# Side-chain choices in a nanobody against a Bacteroidales four helix bundle protein

The nanobody studied here covers a helical surface on a four helix bundle protein from Bacteroidales. This surface mixes nonpolar side chains, among them phenylalanine, valine, leucine and methionine, with polar and acidic ones.

Target sequence: MASRRLLKKSIKNISSELFNDCVLLHCTHPEKTSRSEELMQEILLLNVEYVKRINHTGKGSERQFYRKLRKEFVEKAIALSKTISEA

Starting nanobody: EVQLVESGGGLVQPGGSLTLSCAASGFTFSDNVMAWYRQAPGKKRELVAGIFPDGRTFYMDSVKGRFTISRDNAKNSVYLQMNSLRAEDTAVYYCARIYPDIEGLTIYIHWGQGTLVTVSS

All the structures and binding outcomes that follow are computational predictions, not laboratory measurements. Residues are numbered sequentially along each chain, rather than by an antibody convention.

In the starting design, the nanobody's third complementarity-determining region (CDR3) lies across target Phe19, Val23, His26 and Cys27 and reaches a second helical stretch, from Glu37 to Leu44. CDR2 covers target Asn20, Leu24 and Cys27. Val33 of CDR1 meets target Val23, and Leu47 of the framework rests on target Cys27 and Thr28. Each candidate makes one mutation in the nanobody and is compared with the best design so far, from which it is built.

1. I98V shortens Ile98, a CDR3 residue that lies against target Val23 and Cys27. The candidate ranks higher than the starting design, and the mutation is kept. Valine holds both contacts, while nanobody Leu105 gains one with target Met40. The smaller side chain may let the loop settle more closely onto the helices.

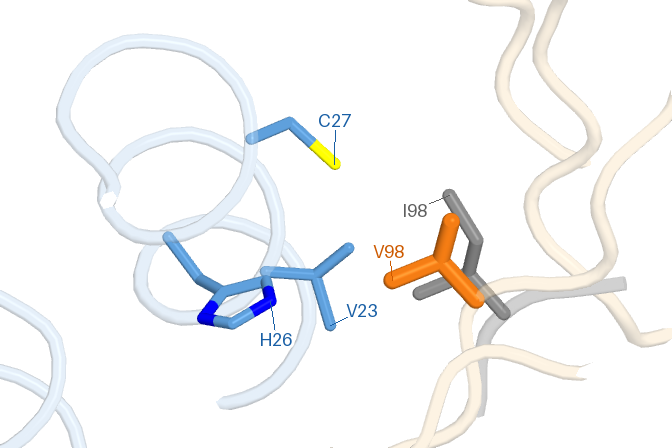
I98V is shown beside target Val23, His26 and Cys27, with the old side chain in gray, the new one in orange and target residues in blue. Dashes in these pictures mark polar contacts in a single prediction; the discussion ignores those that don't recur across predictions.

2. V98L puts a longer side chain, branched farther from the backbone, where valine touches target Val23 and Cys27. This candidate comes out behind in the prediction, so Val98 stays. Leucine reaches the same residues, and the contacts alone do not explain the difference. Together with the preference for valine over isoleucine, the result suggests limited room.

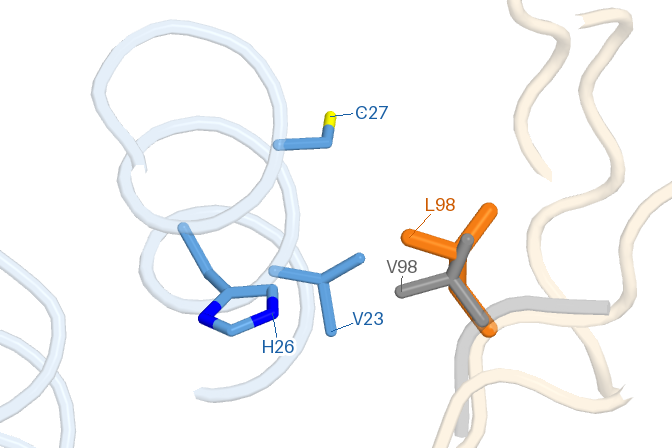
V98L is shown with target Val23, His26 and Cys27.

3. I107L changes the branching of CDR3 Ile107, which nestles among target Cys22, Val23, His26 and Met40. The candidate ranks far lower and is set aside. The prediction no longer places the nanobody on the target with confidence. Because the two isomers are alike in size and hydrophobicity, shape probably matters here, whether for packing or for the conformation of the loop.

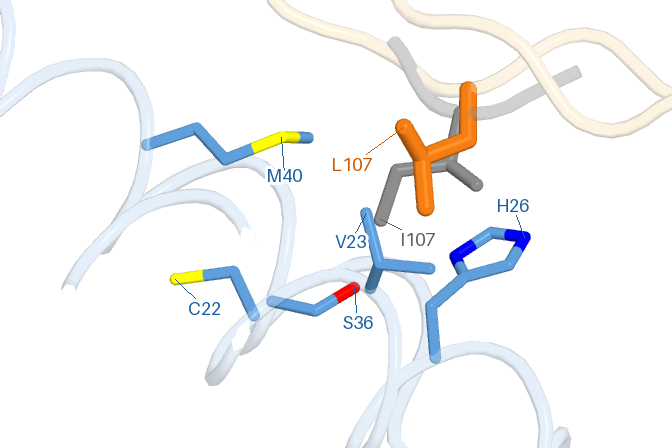
I107L is shown among target Cys22, Val23, His26, Ser36 and Met40.

4. I107K replaces the same isoleucine, in contact with target Cys22, Val23, His26 and Met40, with a flexible, positively charged lysine. It comes out far behind in the prediction, and Ile107 remains. No reliable arrangement of the complex emerges. Lysine lacks the branched shape, and its charge would probably be costly to bury in these mostly nonpolar surroundings.

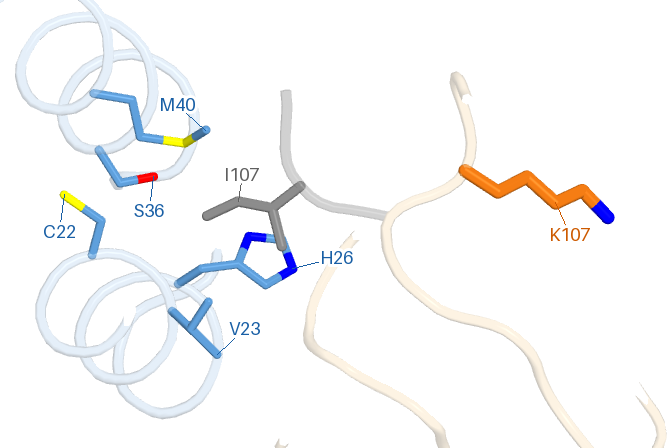
I107K is laid onto the earlier design's pose, near target Cys22, Val23, His26, Ser36 and Met40.

5. I107V keeps the branch at the beta carbon but trims the side chain that touches target Cys22, Val23, His26 and Met40. The candidate ranks lower and is not kept. Valine still meets Val23 and His26 but loses Cys22 and Met40. Its milder setback, compared with leucine and lysine, suggests that beta branching preserves the fit and that isoleucine's extra carbon completes it.

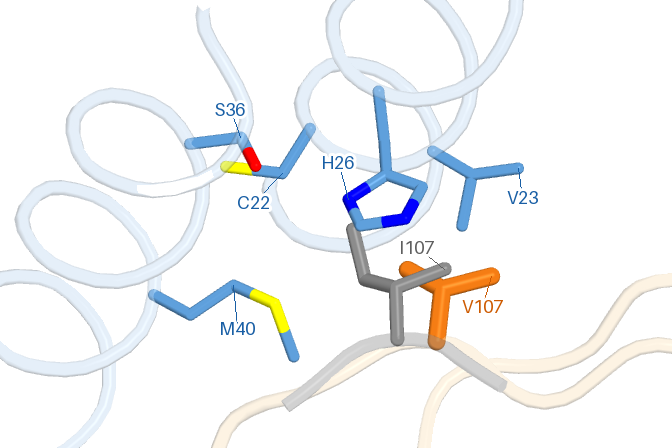
I107V is shown with target Cys22, Val23, His26, Ser36 and Met40.

6. F58I exchanges the ring of CDR2 Phe58, which spans target Leu24, Cys27 and Thr28, for a smaller aliphatic group. The result ranks far lower, leaving Phe58 in place. The nanobody's position becomes uncertain, so no new contacts can be assigned. Hydrophobicity alone seems insufficient, perhaps because a flat ring covers this patch in a way that a branched chain cannot.

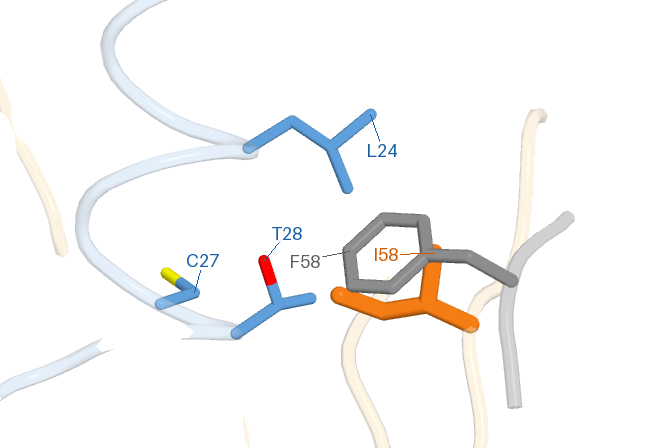
F58I is shown beside target Leu24, Cys27 and Thr28.

7. F52H introduces a smaller, more polar ring at CDR2 Phe52, which rests on target Asn20 and Leu24. In the prediction this candidate falls far behind, and it is dropped. It yields no dependable model of the complex. Histidine may be too polar a partner for Leu24, since its ring nitrogens need water or other hydrogen-bonding groups.

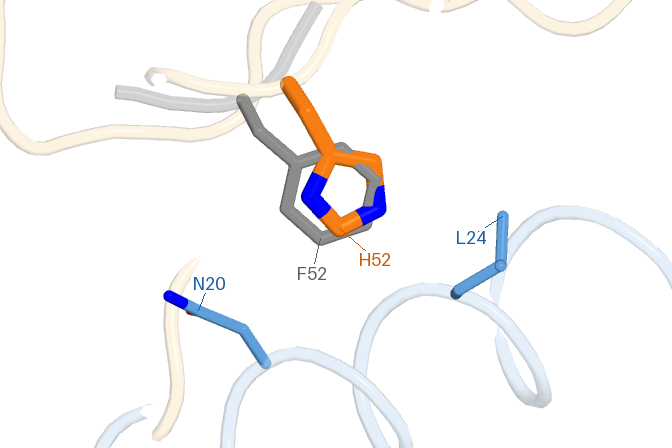
F52H is shown with target Asn20 and Leu24.

8. L105K places a positive charge at CDR3 Leu105, which lies against target Met40 and Gln41. The candidate ranks lower, so leucine is retained. Lysine gives up both contacts and only grazes target Glu37. Such a loose approach to an opposite charge apparently does not repay the lost packing.

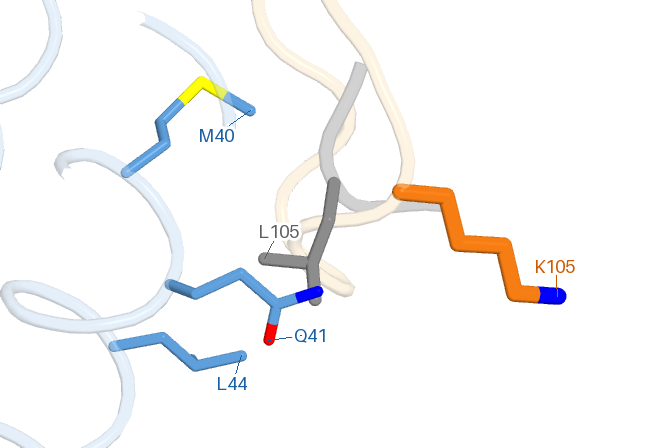
L105K is shown near target Met40, Gln41 and Leu44.

9. L105Y substitutes a large aromatic side chain for the leucine touching target Met40 and Gln41. It comes out behind in the prediction and is not carried forward. Tyrosine contacts Gln41 and Leu44 of the target but leaves Met40. Both replacements at this position lose the methionine, which suggests that this nonpolar contact is worth preserving.

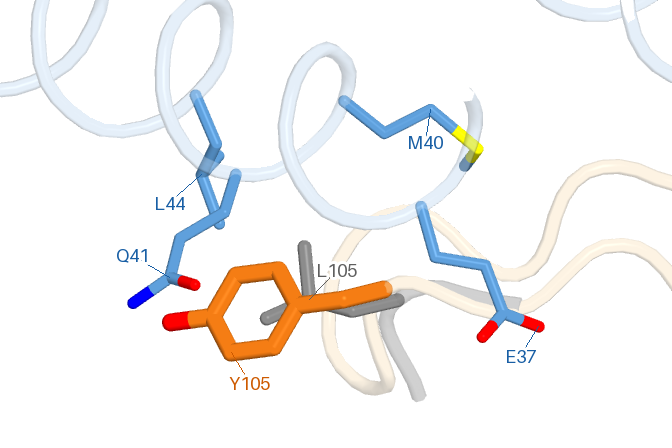
L105Y is shown with target Glu37, Met40, Gln41 and Leu44.

10. F52L replaces the CDR2 ring over target Asn20 and Leu24 with a smaller side chain that is still nonpolar. The candidate ranks higher and becomes the best design so far. Leu52 only brushes target Asn20, Asp21 and Leu24, but nanobody Val33 and Pro53 now pack against Asn20. Less bulk may allow these neighbors to approach. Given the histidine result, the position seems to need nonpolar character more than a ring.

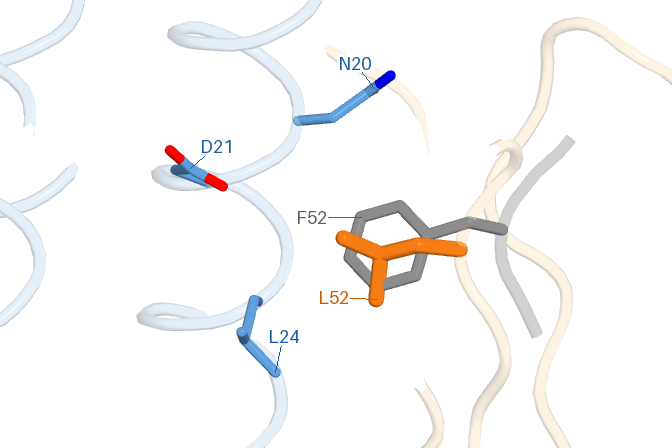
F52L is shown beside target Asn20, Asp21 and Leu24.

11. I102F enlarges CDR3 Ile102, whose partner on the target is Phe19. This candidate ranks far lower, and Ile102 stays. The new ring keeps Phe19 and adds target Leu44, but framework Leu47 loses its contact with target Thr28. Extra bulk at one end of the interface may disturb the seating at the other, so a local gain in contact need not help the whole.

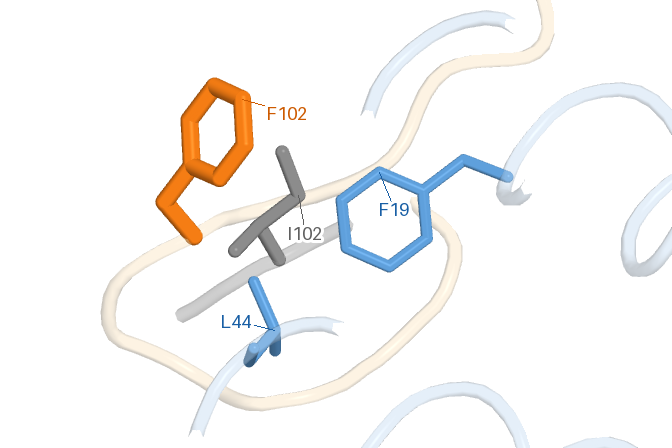
I102F is shown with target Phe19 and Leu44.

12. I102Y puts a hydroxyl-bearing ring in place of the isoleucine that meets target Phe19. The candidate comes out far behind in the prediction and is discarded. No binding position can be assigned with confidence. As with phenylalanine, the likely difficulty is a ring too large for the space, and the hydroxyl may add a cost of its own.

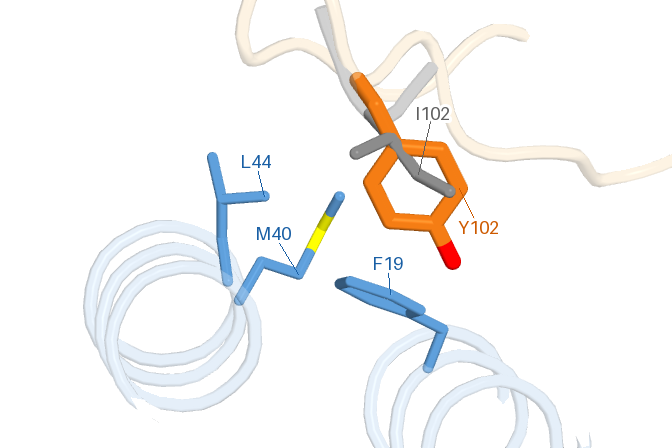
I102Y is laid onto the earlier design's pose, beside target Phe19, Met40 and Leu44.

13. I109E gives an acidic side chain to CDR3 position 109, where isoleucine makes only glancing contact with target His26. It comes out ahead in the prediction and joins Val98 and Leu52 in the best design so far. Glu109 forms a hydrogen bond with His26. Meanwhile, target Glu37 trades its hydrogen bond with nanobody Thr106 for one with the backbone of Ile107. The benefit probably comes from turning an underused hydrophobic group into a specific polar partner.

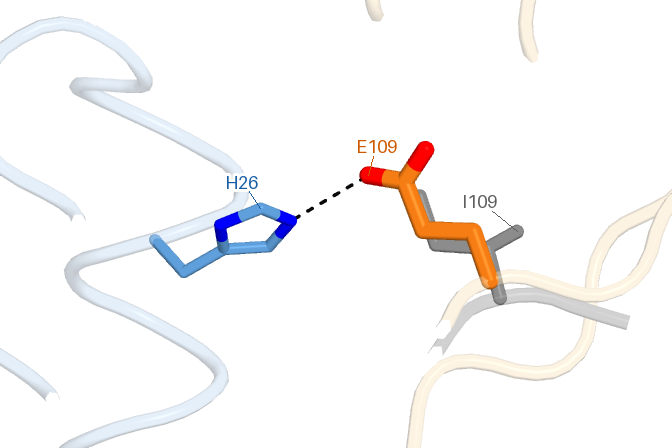
I109E is shown next to target His26.

14. F58W widens the CDR2 ring that covers target Leu24, Cys27 and Thr28. The candidate ranks far lower, so phenylalanine is retained. Tryptophan touches Leu24 and Thr28 but no longer Cys27. With isoleucine also disfavored, this site appears to select for the particular size and shape of a phenyl ring.

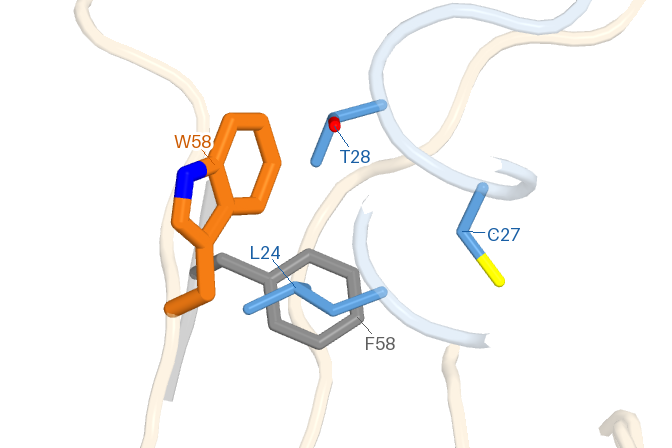
F58W is shown with target Leu24, Cys27 and Thr28.

15. Y108K changes CDR3 Tyr108, which has no consistent contact with the target, to lysine. The candidate ranks higher, and the mutation is carried forward. Lys108 also lacks a steady partner on the target, but the hydrogen bond from nanobody Thr106 to target Glu37 returns. An indirect effect on loop conformation is plausible, although the contacts do not establish the cause.

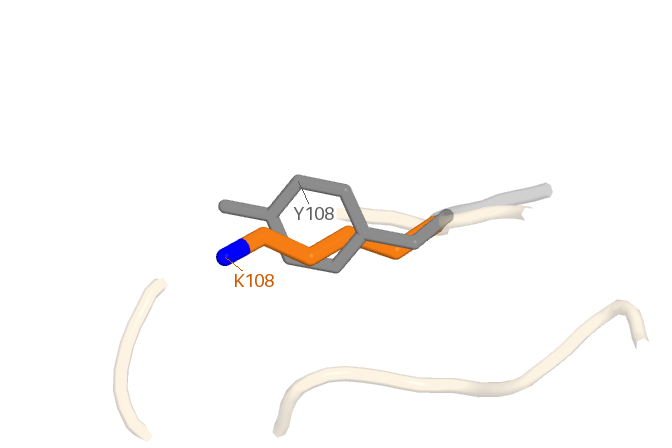
Y108K is shown with no target residue near enough to draw.

16. I102F is now made in the design carrying Lys108 and Glu109, where Ile102 still touches target Phe19. It again comes out far behind in the prediction and is not kept. This time the nanobody shifts, bringing Phe102 against target Lys12, Ser15, Leu44 and Asn47. Nanobody Leu105 gains target Leu45 and Val48, and Leu52 gains target Asn20. However, nanobody Val33 and Val98 both leave target Val23, and Leu47 leaves target Thr28. The ring seems to find room only at the expense of the central packing.

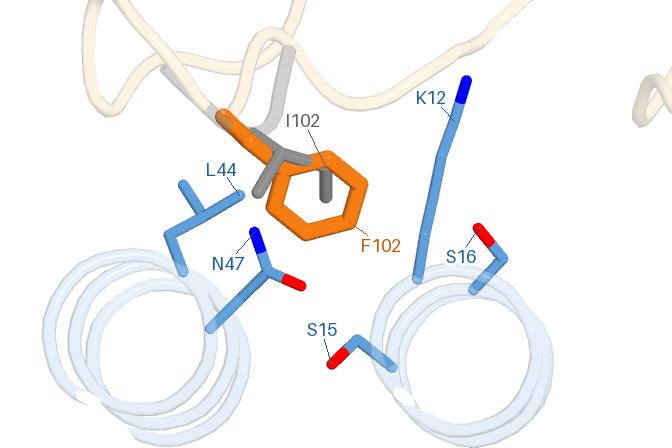
I102F is shown with the old binder laid onto the new pose, near target Lys12, Ser15, Ser16, Leu44 and Asn47.

17. N32D converts an amide to a carboxylate at CDR1 Asn32, which has no lasting contact with the target. The ranking is essentially unchanged, and the best design so far keeps asparagine. Aspartate finds no regular partner on the target either, which probably explains why the added charge matters so little.

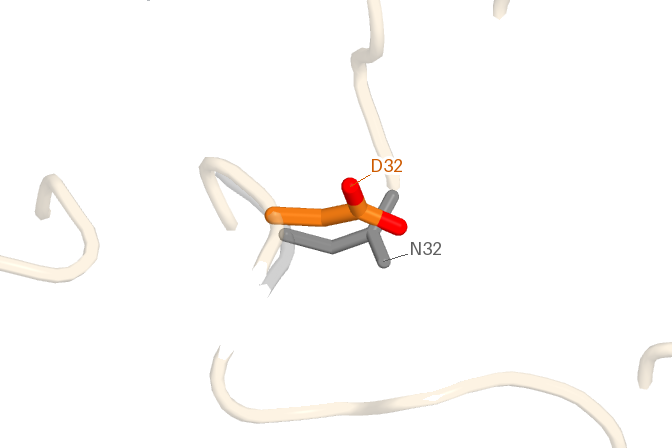
N32D is shown with no target residue close enough to include.

18. D101N removes the charge from CDR3 Asp101, which lightly touches target Met40. The candidate comes out about level in the prediction, so Asp101 remains. Asparagine makes the same faint contact, and nanobody Thr106 now packs against target Glu37 instead of hydrogen bonding to it. Neither this charge nor that hydrogen bond appears decisive here.

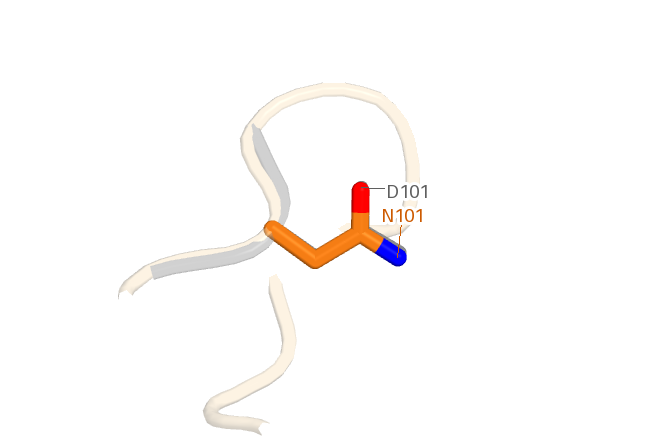
D101N is shown with no target residue within drawing range.

19. V98Y brings an aromatic ring to the CDR3 position where valine meets target Val23 and Cys27. The candidate ranks lower, and Val98 stays. Tyrosine keeps both partners, but contacts change along the loop. Nanobody Pro100 trades target Val23 for Leu44, Leu105 trades target Met40 for Leu45, and Ile107 takes over from Ile102 against target Phe19. Crowding is the likely cause, consistent with valine outranking every larger residue tried here.

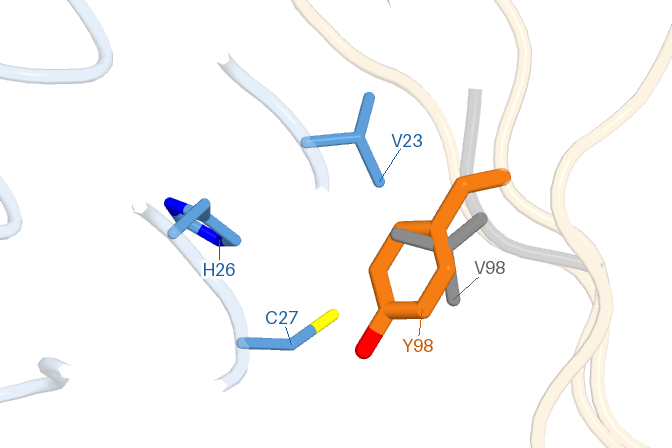
V98Y is shown with the old binder laid onto the new pose, beside target Val23, His26 and Cys27.

The best design overall is candidate 15, which combines F52L, I98V, Y108K and I109E. It ranks far higher than the starting design, and its interface is predicted with confidence.

Final nanobody: EVQLVESGGGLVQPGGSLTLSCAASGFTFSDNVMAWYRQAPGKKRELVAGILPDGRTFYMDSVKGRFTISRDNAKNSVYLQMNSLRAEDTAVYYCARVYPDIEGLTIKEHWGQGTLVTVSS

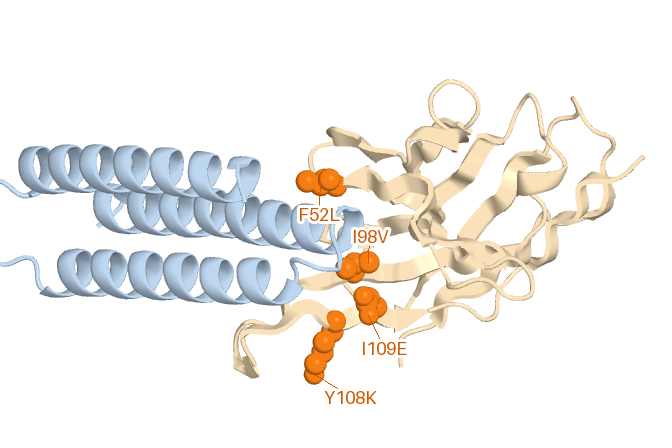
The whole final complex is shown with the target in pale blue, the nanobody in pale orange and the side chains that differ from the start as orange spheres.

Against this target, the predictions favor nonpolar side chains of closely matched size at the center of the interface. The preferred nanobody residues are a compact valine at 98 against target Val23 and Cys27, a beta-branched isoleucine at 107 against target Val23, His26 and Met40, and phenylalanine at 58 across target Leu24, Cys27 and Thr28. Around them, nanobody Ile102 suits target Phe19, Leu105 suits target Met40 and Gln41, and a modest nonpolar residue such as leucine suits position 52. Nanobody Val33, Leu47, Pro53 and Pro100 complete the modelled packing, although no alternatives to them are tested.

At the rim, the predictions favor complementary polar groups, particularly glutamate at 109 to pair with target His26. The final model also has hydrogen bonds from nanobody Thr106 and the Ile107 backbone to target Glu37, and a salt bridge from nanobody Arg56 to target Asp21. Lysine is preferred to tyrosine at 108 despite having no steady target contact, while the amide and acid exchanges at 32 and 101 make little difference.

The changes to avoid, according to the predictions, are aromatic rings at 98, 102 and 105, lysine at 105 or 107, and histidine at 52. Even conservative replacements of Phe58 or Ile107 are disfavored, because this surface appears to reward a side chain's shape more than its bulk.